# A nanobody interface on PhnH

The target is the bacterial phosphonate C-P lyase system protein PhnH.

Target sequence: MKFVKQGFNDPIHDAQNVFRFILNAMSMPSSLQTMPSELSFGQANAATTQILLALTDSTTPIWISEAFKTDSELTQNLQFHANTPLATRQDKASFALLGGDQNADINEFCWGSAEYPETSTTLIIQVNSLSKGVELELSGPGIDGKALINVDGIHQSLLNQIMVISKSQPLGIDVLLTCENQLMALPRTTLIALANKEDSSCTLQ

Starting nanobody, numbered sequentially along the chain: QVQLVESGGGLVQAGGSLRLSCAASGFTVLDFAMYWYRQAPGKEREWVAAIIGIKGAKEYADSVKGRFTISRDNAKNTVYLQMNSLKPEDTAVYYCYVSLAKHYWGQGTQVTVSA

The predicted pose of the binder on its target:
């Protein structure tokens, strides 16, 4: 439509600043990064909006899940401010946005190839909380020993797929979890396990 | 300003050795998986080696196992590829690569192995 919201106040400086928060999240998986702006387009939360404005452009098509397909505020502002095309197929996506309890078969995204590793998709998942919910144990690059995180509002099938990405190295998909203006990254190299694997005795009555 | 700069390529006779360097800036190599790729004339680019994370786990393509060694110097923020027992088939442009939610390549360094 003809009405476009304000993007970054200073697009060059703000995009560079946002990239530093994304880099910090990627370098320290398990850390919670508070993004510098509350800017939000449609149903994309503030962290997602800033990630898309900082990282996407006319060469990086984005695939969006059903939750976002009718969100004209999101798609119009993303196209206006970043020139980011929509991908209609998962195998053509540089970025993917999933919201809430949405699911996808992440094997249908690009995992990269020996010739073109840069074609791997970066997956952005909007979750309900990064302080509550299922407890995960993380290890790998940027983590000293092990770290515990919590995530609420991620589809169980999607979580199960994410937990095994690291087995496909050097190929893979990097994952960015967002909630409000908060960001936590799960790079393809991060080992992810459930903190409580089997404990039926803890089932509530 | 993420940048990767390769160096150390050159002409070497079969059986010889070279050490490639990838100097990185704008991020810390210790925190990420760092990769070497190569592309021979008329061939598709192929993965060669990786060094992963704080523990520095190392992985190699079958074609170079036992001959090439990846390493890094965290104080210099530099990744190395020691190439021993070089063969004419190793002739290629060698590239350093990292993914930081965006993808970054170096400009490459030429390695030529003469018979």

Every structure here, and every gain, loss or tie, is computed rather than measured.

## The three CDR loops

The first design puts lysine in place of Tyr97 and tyrosine in place of Leu100, both in the nanobody's CDR3. Predicted binding is weaker than for the starting sequence, which remains the running best. Neither version is reliably placed on the target, so contacts cannot explain the difference.

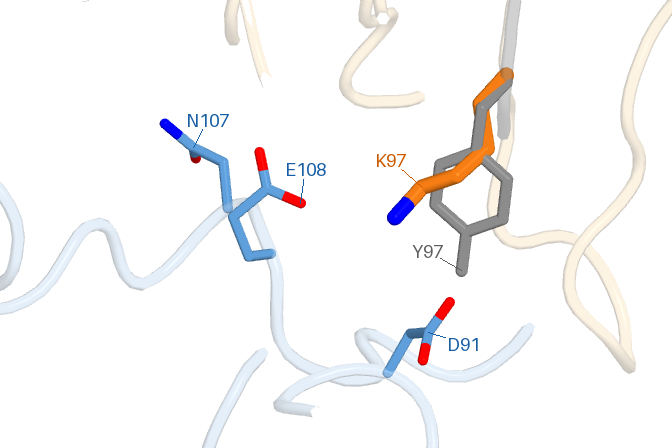
Lysine in place of Tyr97 near target Asp91, Asn107 and Glu108, with the old side chain gray, the new one orange and target residues blue. Here and below, any dashes link polar atoms that lie close in one sampled model; the text goes by what most predictions agree on, which may be fewer bonds.

Leucine in place of Gly53 in CDR2, with valine in place of Tyr97 and methionine in place of Ala101 in CDR3, is disfavored by the calculation. The binding position stays uncertain.

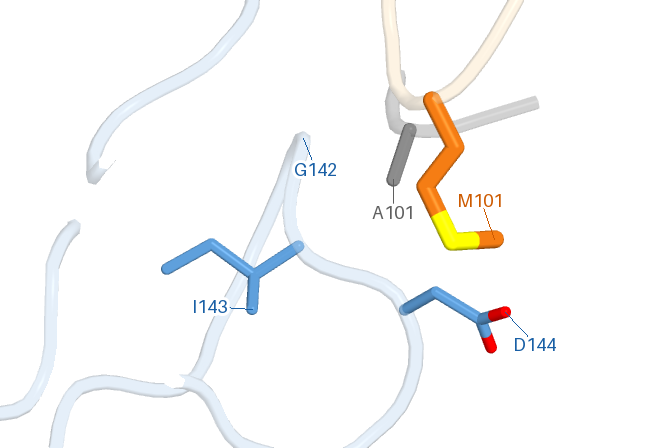
Methionine in place of Ala101, with target Gly142, Ile143 and Asp144.

With tyrosine in place of Phe32 in CDR1 and leucine in place of Tyr97, the modelled interaction gets weaker. There are again no dependable contacts to interpret.

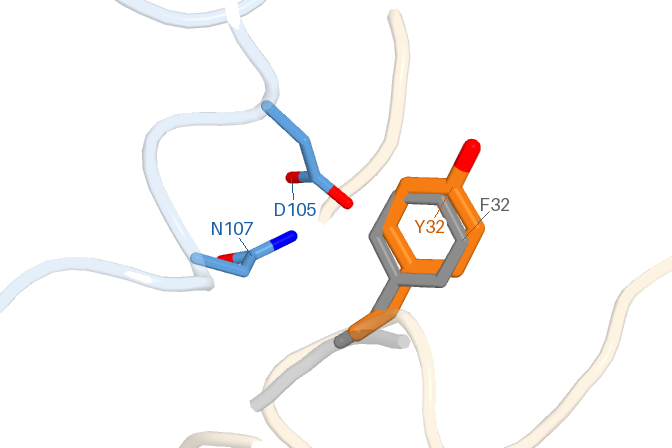
Tyrosine in place of Phe32, with target Asp105 and Asn107.

Proline in place of Ile52 in CDR2 and aspartate in place of Ser99 in CDR3 are together predicted to be neutral, and are not kept. Pro52 makes no lasting contact. Asp99 forms a salt bridge with target Arg188 but also lies near target Asp174, so attraction and repulsion may offset each other.

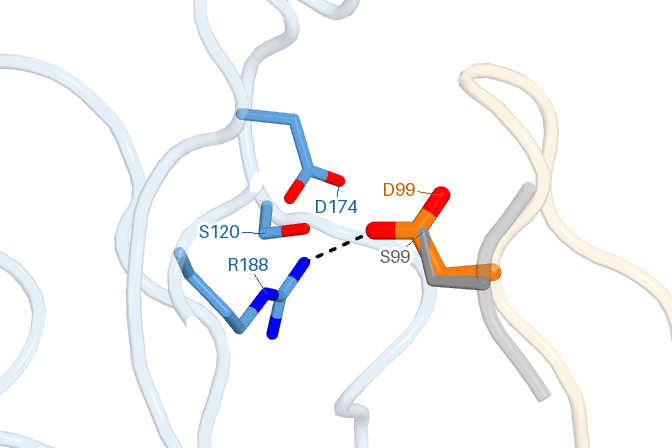
Aspartate in place of Ser99, with target Ser120, Asp174 and Arg188.

The next design has alanine in place of Gly53, lysine in place of Ser99 and methionine in place of Leu100, and is predicted to weaken binding. Its placement is too uncertain to show why.

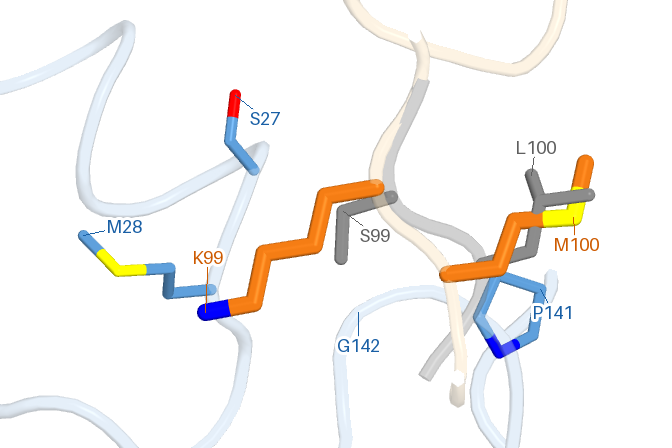
Lysine in place of Ser99 and methionine in place of Leu100, with target Ser27, Met28, Pro141 and Gly142.

Pairing alanine in place of Gly53 with valine in place of Tyr97 is predicted to be deleterious. The model settles on no binding mode, leaving the cause open.

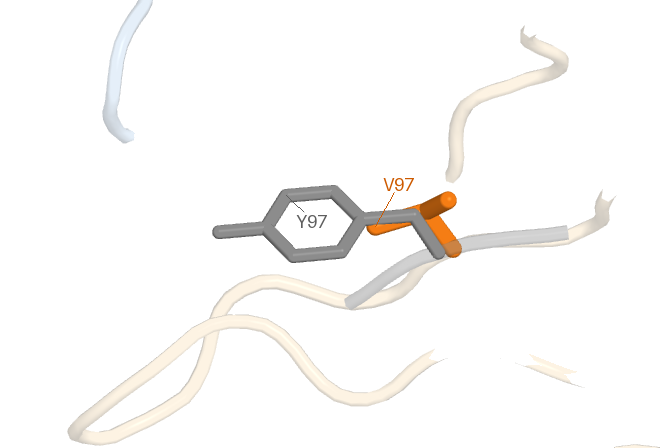
Valine in place of Tyr97, with no target residue near enough to draw.

Tyrosine in place of Phe32 plus lysine in place of Gly53 gives weaker predicted binding and no trustworthy docking. Every replacement of Gly53 has come in a disfavored design. The loop may need glycine's backbone freedom, though no design tests this alone.

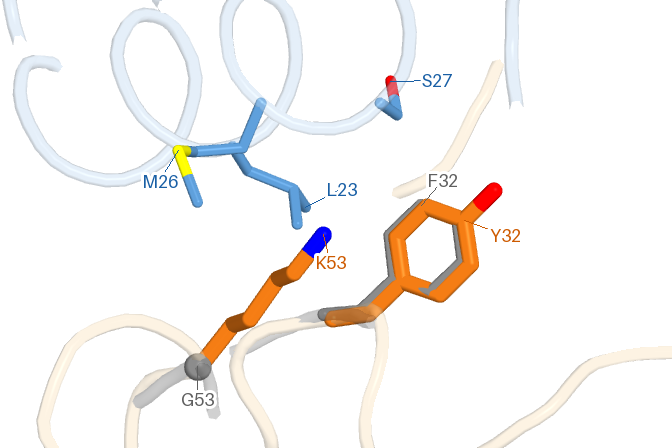
Tyrosine in place of Phe32 and lysine in place of Gly53, with target Leu23, Met26 and Ser27.

Leucine in place of Ala101 and tryptophan in place of Tyr104 make the modelled interaction weaker. The added hydrophobic bulk in CDR3 yields no well-defined complex.

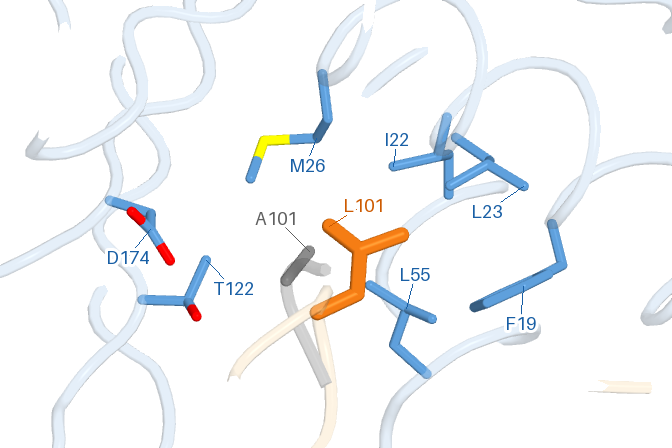
Leucine in place of Ala101, with target residues including Ile22, Met26, Leu55 and Thr122.

A design with tyrosine in place of both Phe27 in CDR1 and Ile54 in CDR2, plus alanine in place of Tyr104, is disfavored by the calculation. Its contacts are equally unresolved, and the starting sequence is still the running best.

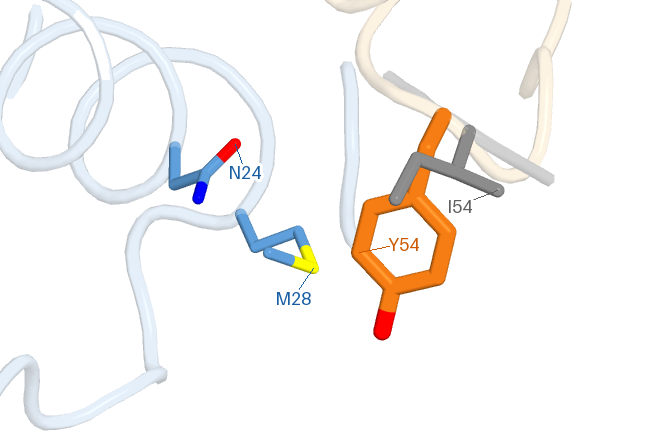
Tyrosine in place of Ile54, with target Asn24 and Met28.

## The target's Phe19 to Ser27 helix and its surroundings

Arginine in place of Ile52 and isoleucine in place of Leu100 are predicted to strengthen binding, and this design becomes the running best. The nanobody now takes a defined position. Arg52 hydrogen-bonds to target Gln169, while Ile100 rests against Leu23 and Met26 on a target helix. A polar partner for the loop and a branched hydrocarbon for the greasy helix both make chemical sense, but their contributions cannot be separated.

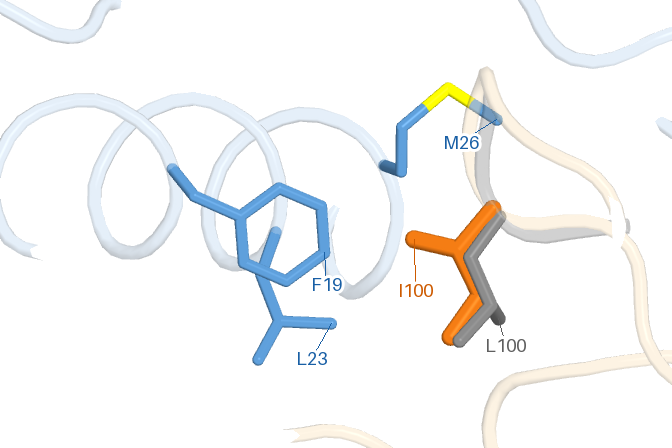
Isoleucine in place of Leu100, with target Phe19, Leu23 and Met26.

With isoleucine in place of both Phe27 and Phe32, and phenylalanine in place of Arg52, predicted binding is much weaker. In the running best, Phe27 touches target Leu23, and Phe32 covers target Leu23, Met26 and Ser27. The edits remove both rings along with the group that hydrogen-bonds to target Gln169. Any of these losses could explain why the complex is no longer well defined.

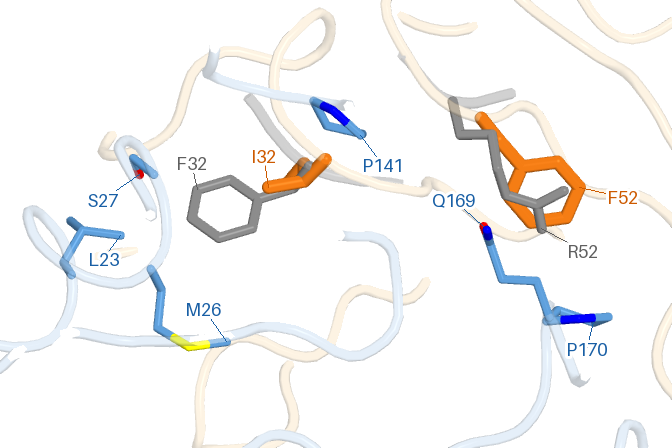
Isoleucine in place of Phe32 and phenylalanine in place of Arg52, with target residues including Met26, Ser27, Gln169 and Pro170.

Glutamate in place of the nanobody's Lys55 in CDR2, together with isoleucine in place of Ala101, is predicted to be beneficial, and both are carried forward. Neither lysine nor glutamate makes a persistent contact. Ala101 offered a backbone hydrogen bond to target Thr122, whereas Ile101 nestles among target Met26, Leu55, Phe95, Thr122, Asp174 and Leu176. Filling this largely hydrophobic pocket is the likelier source of the gain, which comes even though the nanobody's Phe27 leaves target Leu23.

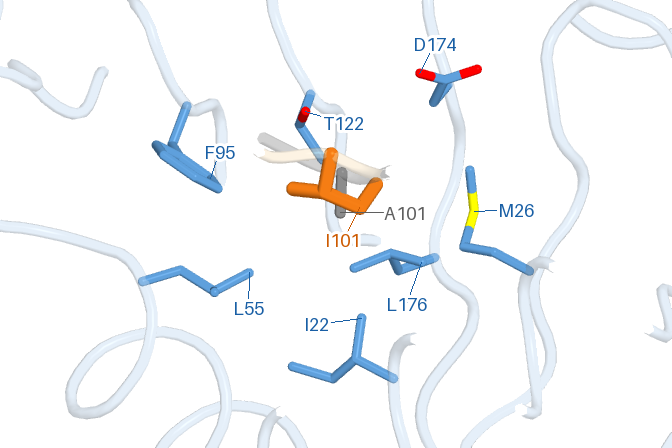
Isoleucine in place of Ala101, with target residues including Met26, Leu55, Phe95, Thr122 and Leu176.

## The target's pocket and flanking loops

The modelled interaction gets much stronger with leucine in place of Asp31 in CDR1, arginine in place of Ser99 and histidine in place of Tyr104. All three enter the running best. Leu31 keeps the aspartate's contact with target Ser27 and adds target Pro141, a suitable nonpolar partner. Ser99 only grazed target Asp174 and Arg188. Arg99 instead lies against target Glu118 and hydrogen-bonds to its backbone and to both the backbone and side chain of Ser120, despite the like charge of Arg188 nearby. His104 leans on target Phe19, as the tyrosine did.

Elsewhere, the nanobody's Trp47, Ile54 and Ile101 gain contacts with target Glu115, Pro141 and Ile22, respectively. Its Arg45 loses a salt bridge to target Glu118, and its His103 loses a hydrogen bond to that residue's backbone. Arg99 plausibly anchors this rearrangement, but the outcome belongs to the combined edits.

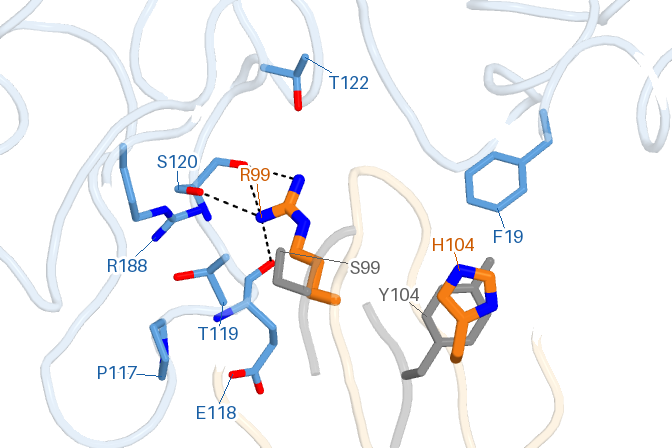
Arginine in place of Ser99 and histidine in place of Tyr104, with target residues including Phe19, Glu118, Ser120 and Arg188.

Serine in place of Arg99 and arginine in place of Lys102 in CDR3 are predicted to weaken binding sharply. Ser99 holds none of the arginine's contacts, and Ile101 slips away from target Ile22. Arg102 preserves the lysine's packing on target Phe19 and Leu55 and adds a hydrogen bond to the backbone of target Ala54, while His103 regains its bond to target Glu118. These additions apparently cannot make up for the missing Arg99.

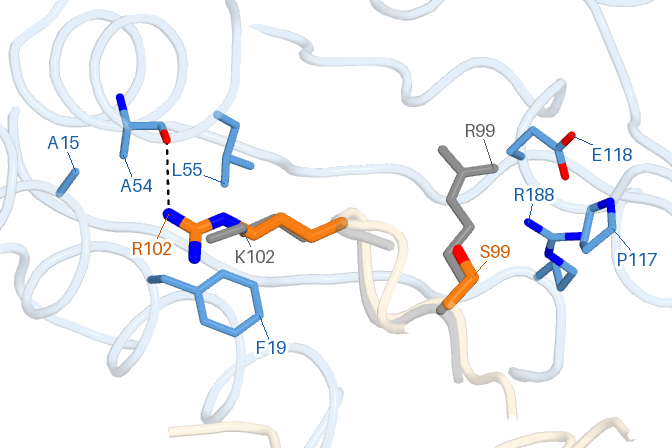
Arginine in place of Lys102 and serine in place of Arg99, with target residues including Phe19, Ala54, Leu55 and Glu118.

The calculation strongly disfavors tyrosine in place of both Phe32 and Arg52 combined with phenylalanine in place of Ile101. In the running best, Phe32 lies on target Met26 and Ser27, Arg52 meets target Pro170, and Ile101 fills the pocket. After the edits, no reliable binding mode remains. A rigid ring may be too bulky for the pocket, although either tyrosine could also be responsible.

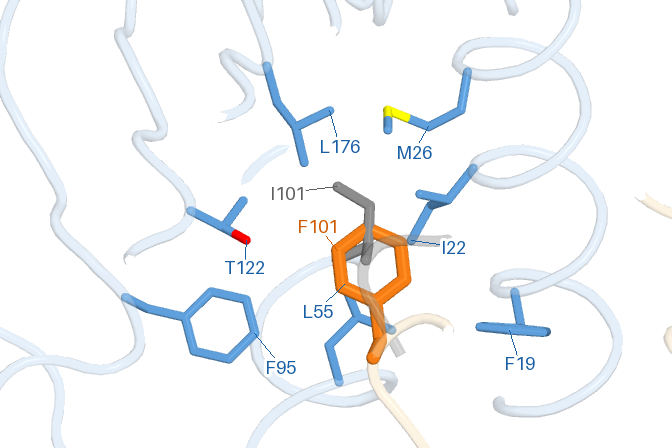
Phenylalanine in place of Ile101, with target residues including Ile22, Met26, Leu55, Phe95 and Leu176.

Threonine in place of Ala33 in CDR1 and glycine in place of Ile54 give stronger predicted binding and a new running best. The contacts do not explain this. Position 33 has no stable target partner before or after, Gly54 only brushes the target's Pro141 where isoleucine packed against it, and Trp47 loses target Glu115. A change in loop shape or flexibility is one possibility.

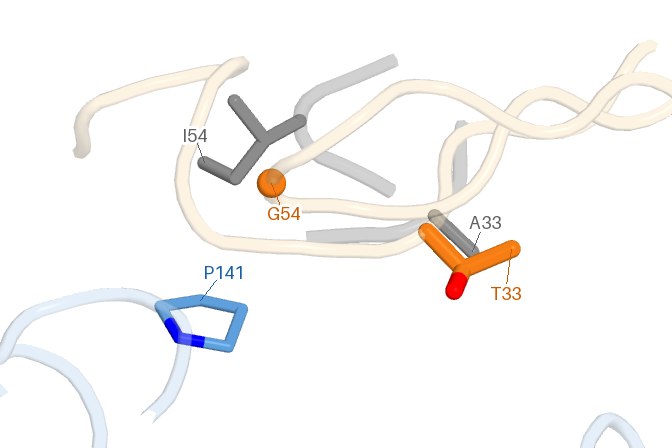
Glycine in place of Ile54 and threonine in place of Ala33, with target Pro141.

Serine in place of Arg99, leucine in place of Ile101 and tyrosine in place of His104 are predicted to be strongly deleterious. Position 99 loses its hydrogen bonds, which in the running best go to the backbone of target Pro117 and Ser120. Leu101 stays in the pocket and touches target Leu176, but gives up Ile22 and Phe95. Tyr104 keeps the contact with target Phe19. The nanobody's Phe27 returns to target Leu23 and His103 bonds to the Glu118 backbone again, while Phe32 leaves target Ser27. Both reversions of Arg99 accompany large predicted losses, which points to that residue without isolating it.

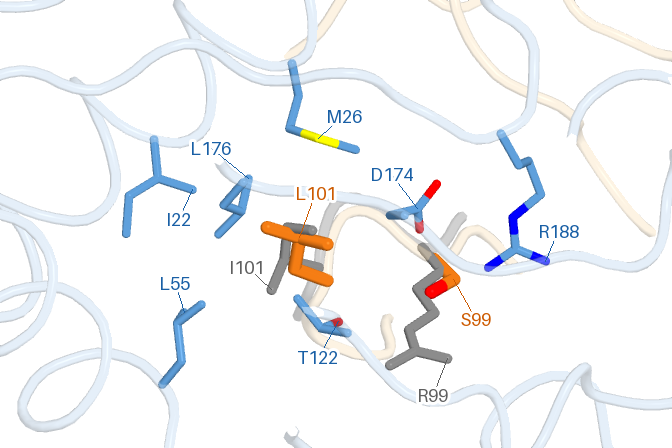
Leucine in place of Ile101 and serine in place of Arg99, with target residues including Ile22, Met26, Leu55 and Arg188.

## What PhnH wants from a binder

The best design overall carries Leu31, Thr33, Arg52, Gly54, Glu55, Arg99, Ile100, Ile101 and His104. It has a confidently modelled interface and far stronger predicted binding than the start.

Final nanobody: QVQLVESGGGLVQAGGSLRLSCAASGFTVLLFTMYWYRQAPGKEREWVAAIRGGEGAKEYADSVKGRFTISRDNAKNTVYLQMNSLKPEDTAVYYCYVRIIKHHWGQGTQVTVSA

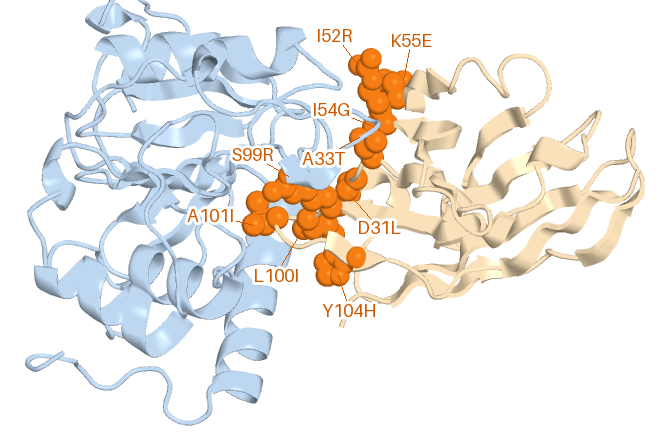
The whole final complex, with the target pale blue, the nanobody pale orange and side chains that differ from the start as orange spheres.

The predictions favor an interface centered on CDR3. Branched aliphatic side chains suit its core, with Ile100 against target Phe19, Leu23 and Met26, and Ile101 in the pocket lined by target Ile22, Met26, Leu55, Phe95, Thr122 and Asp174. Position 99 appears to need a long hydrogen-bond donor, arginine, that reaches the backbone of target Pro117 and Ser120. The nanobody's Lys102 and His104 flank target Phe19.

Around that core, the favored design lays nonpolar Leu31 and Phe32 across target Met26, Ser27 and Pro141, and sets Arg52 beside target Gln169. Its Tyr97 and framework Tyr37 rest on target Pro117, with Tyr37 also hydrogen-bonding to the backbone of target Ala114.

The calculations argue against returning position 99 to serine, putting aromatic rings at 52 or 101, and replacing Phe32, Gly53 or Tyr97. Each of these was tried only alongside other edits, so the cautions apply most firmly to the combinations tested.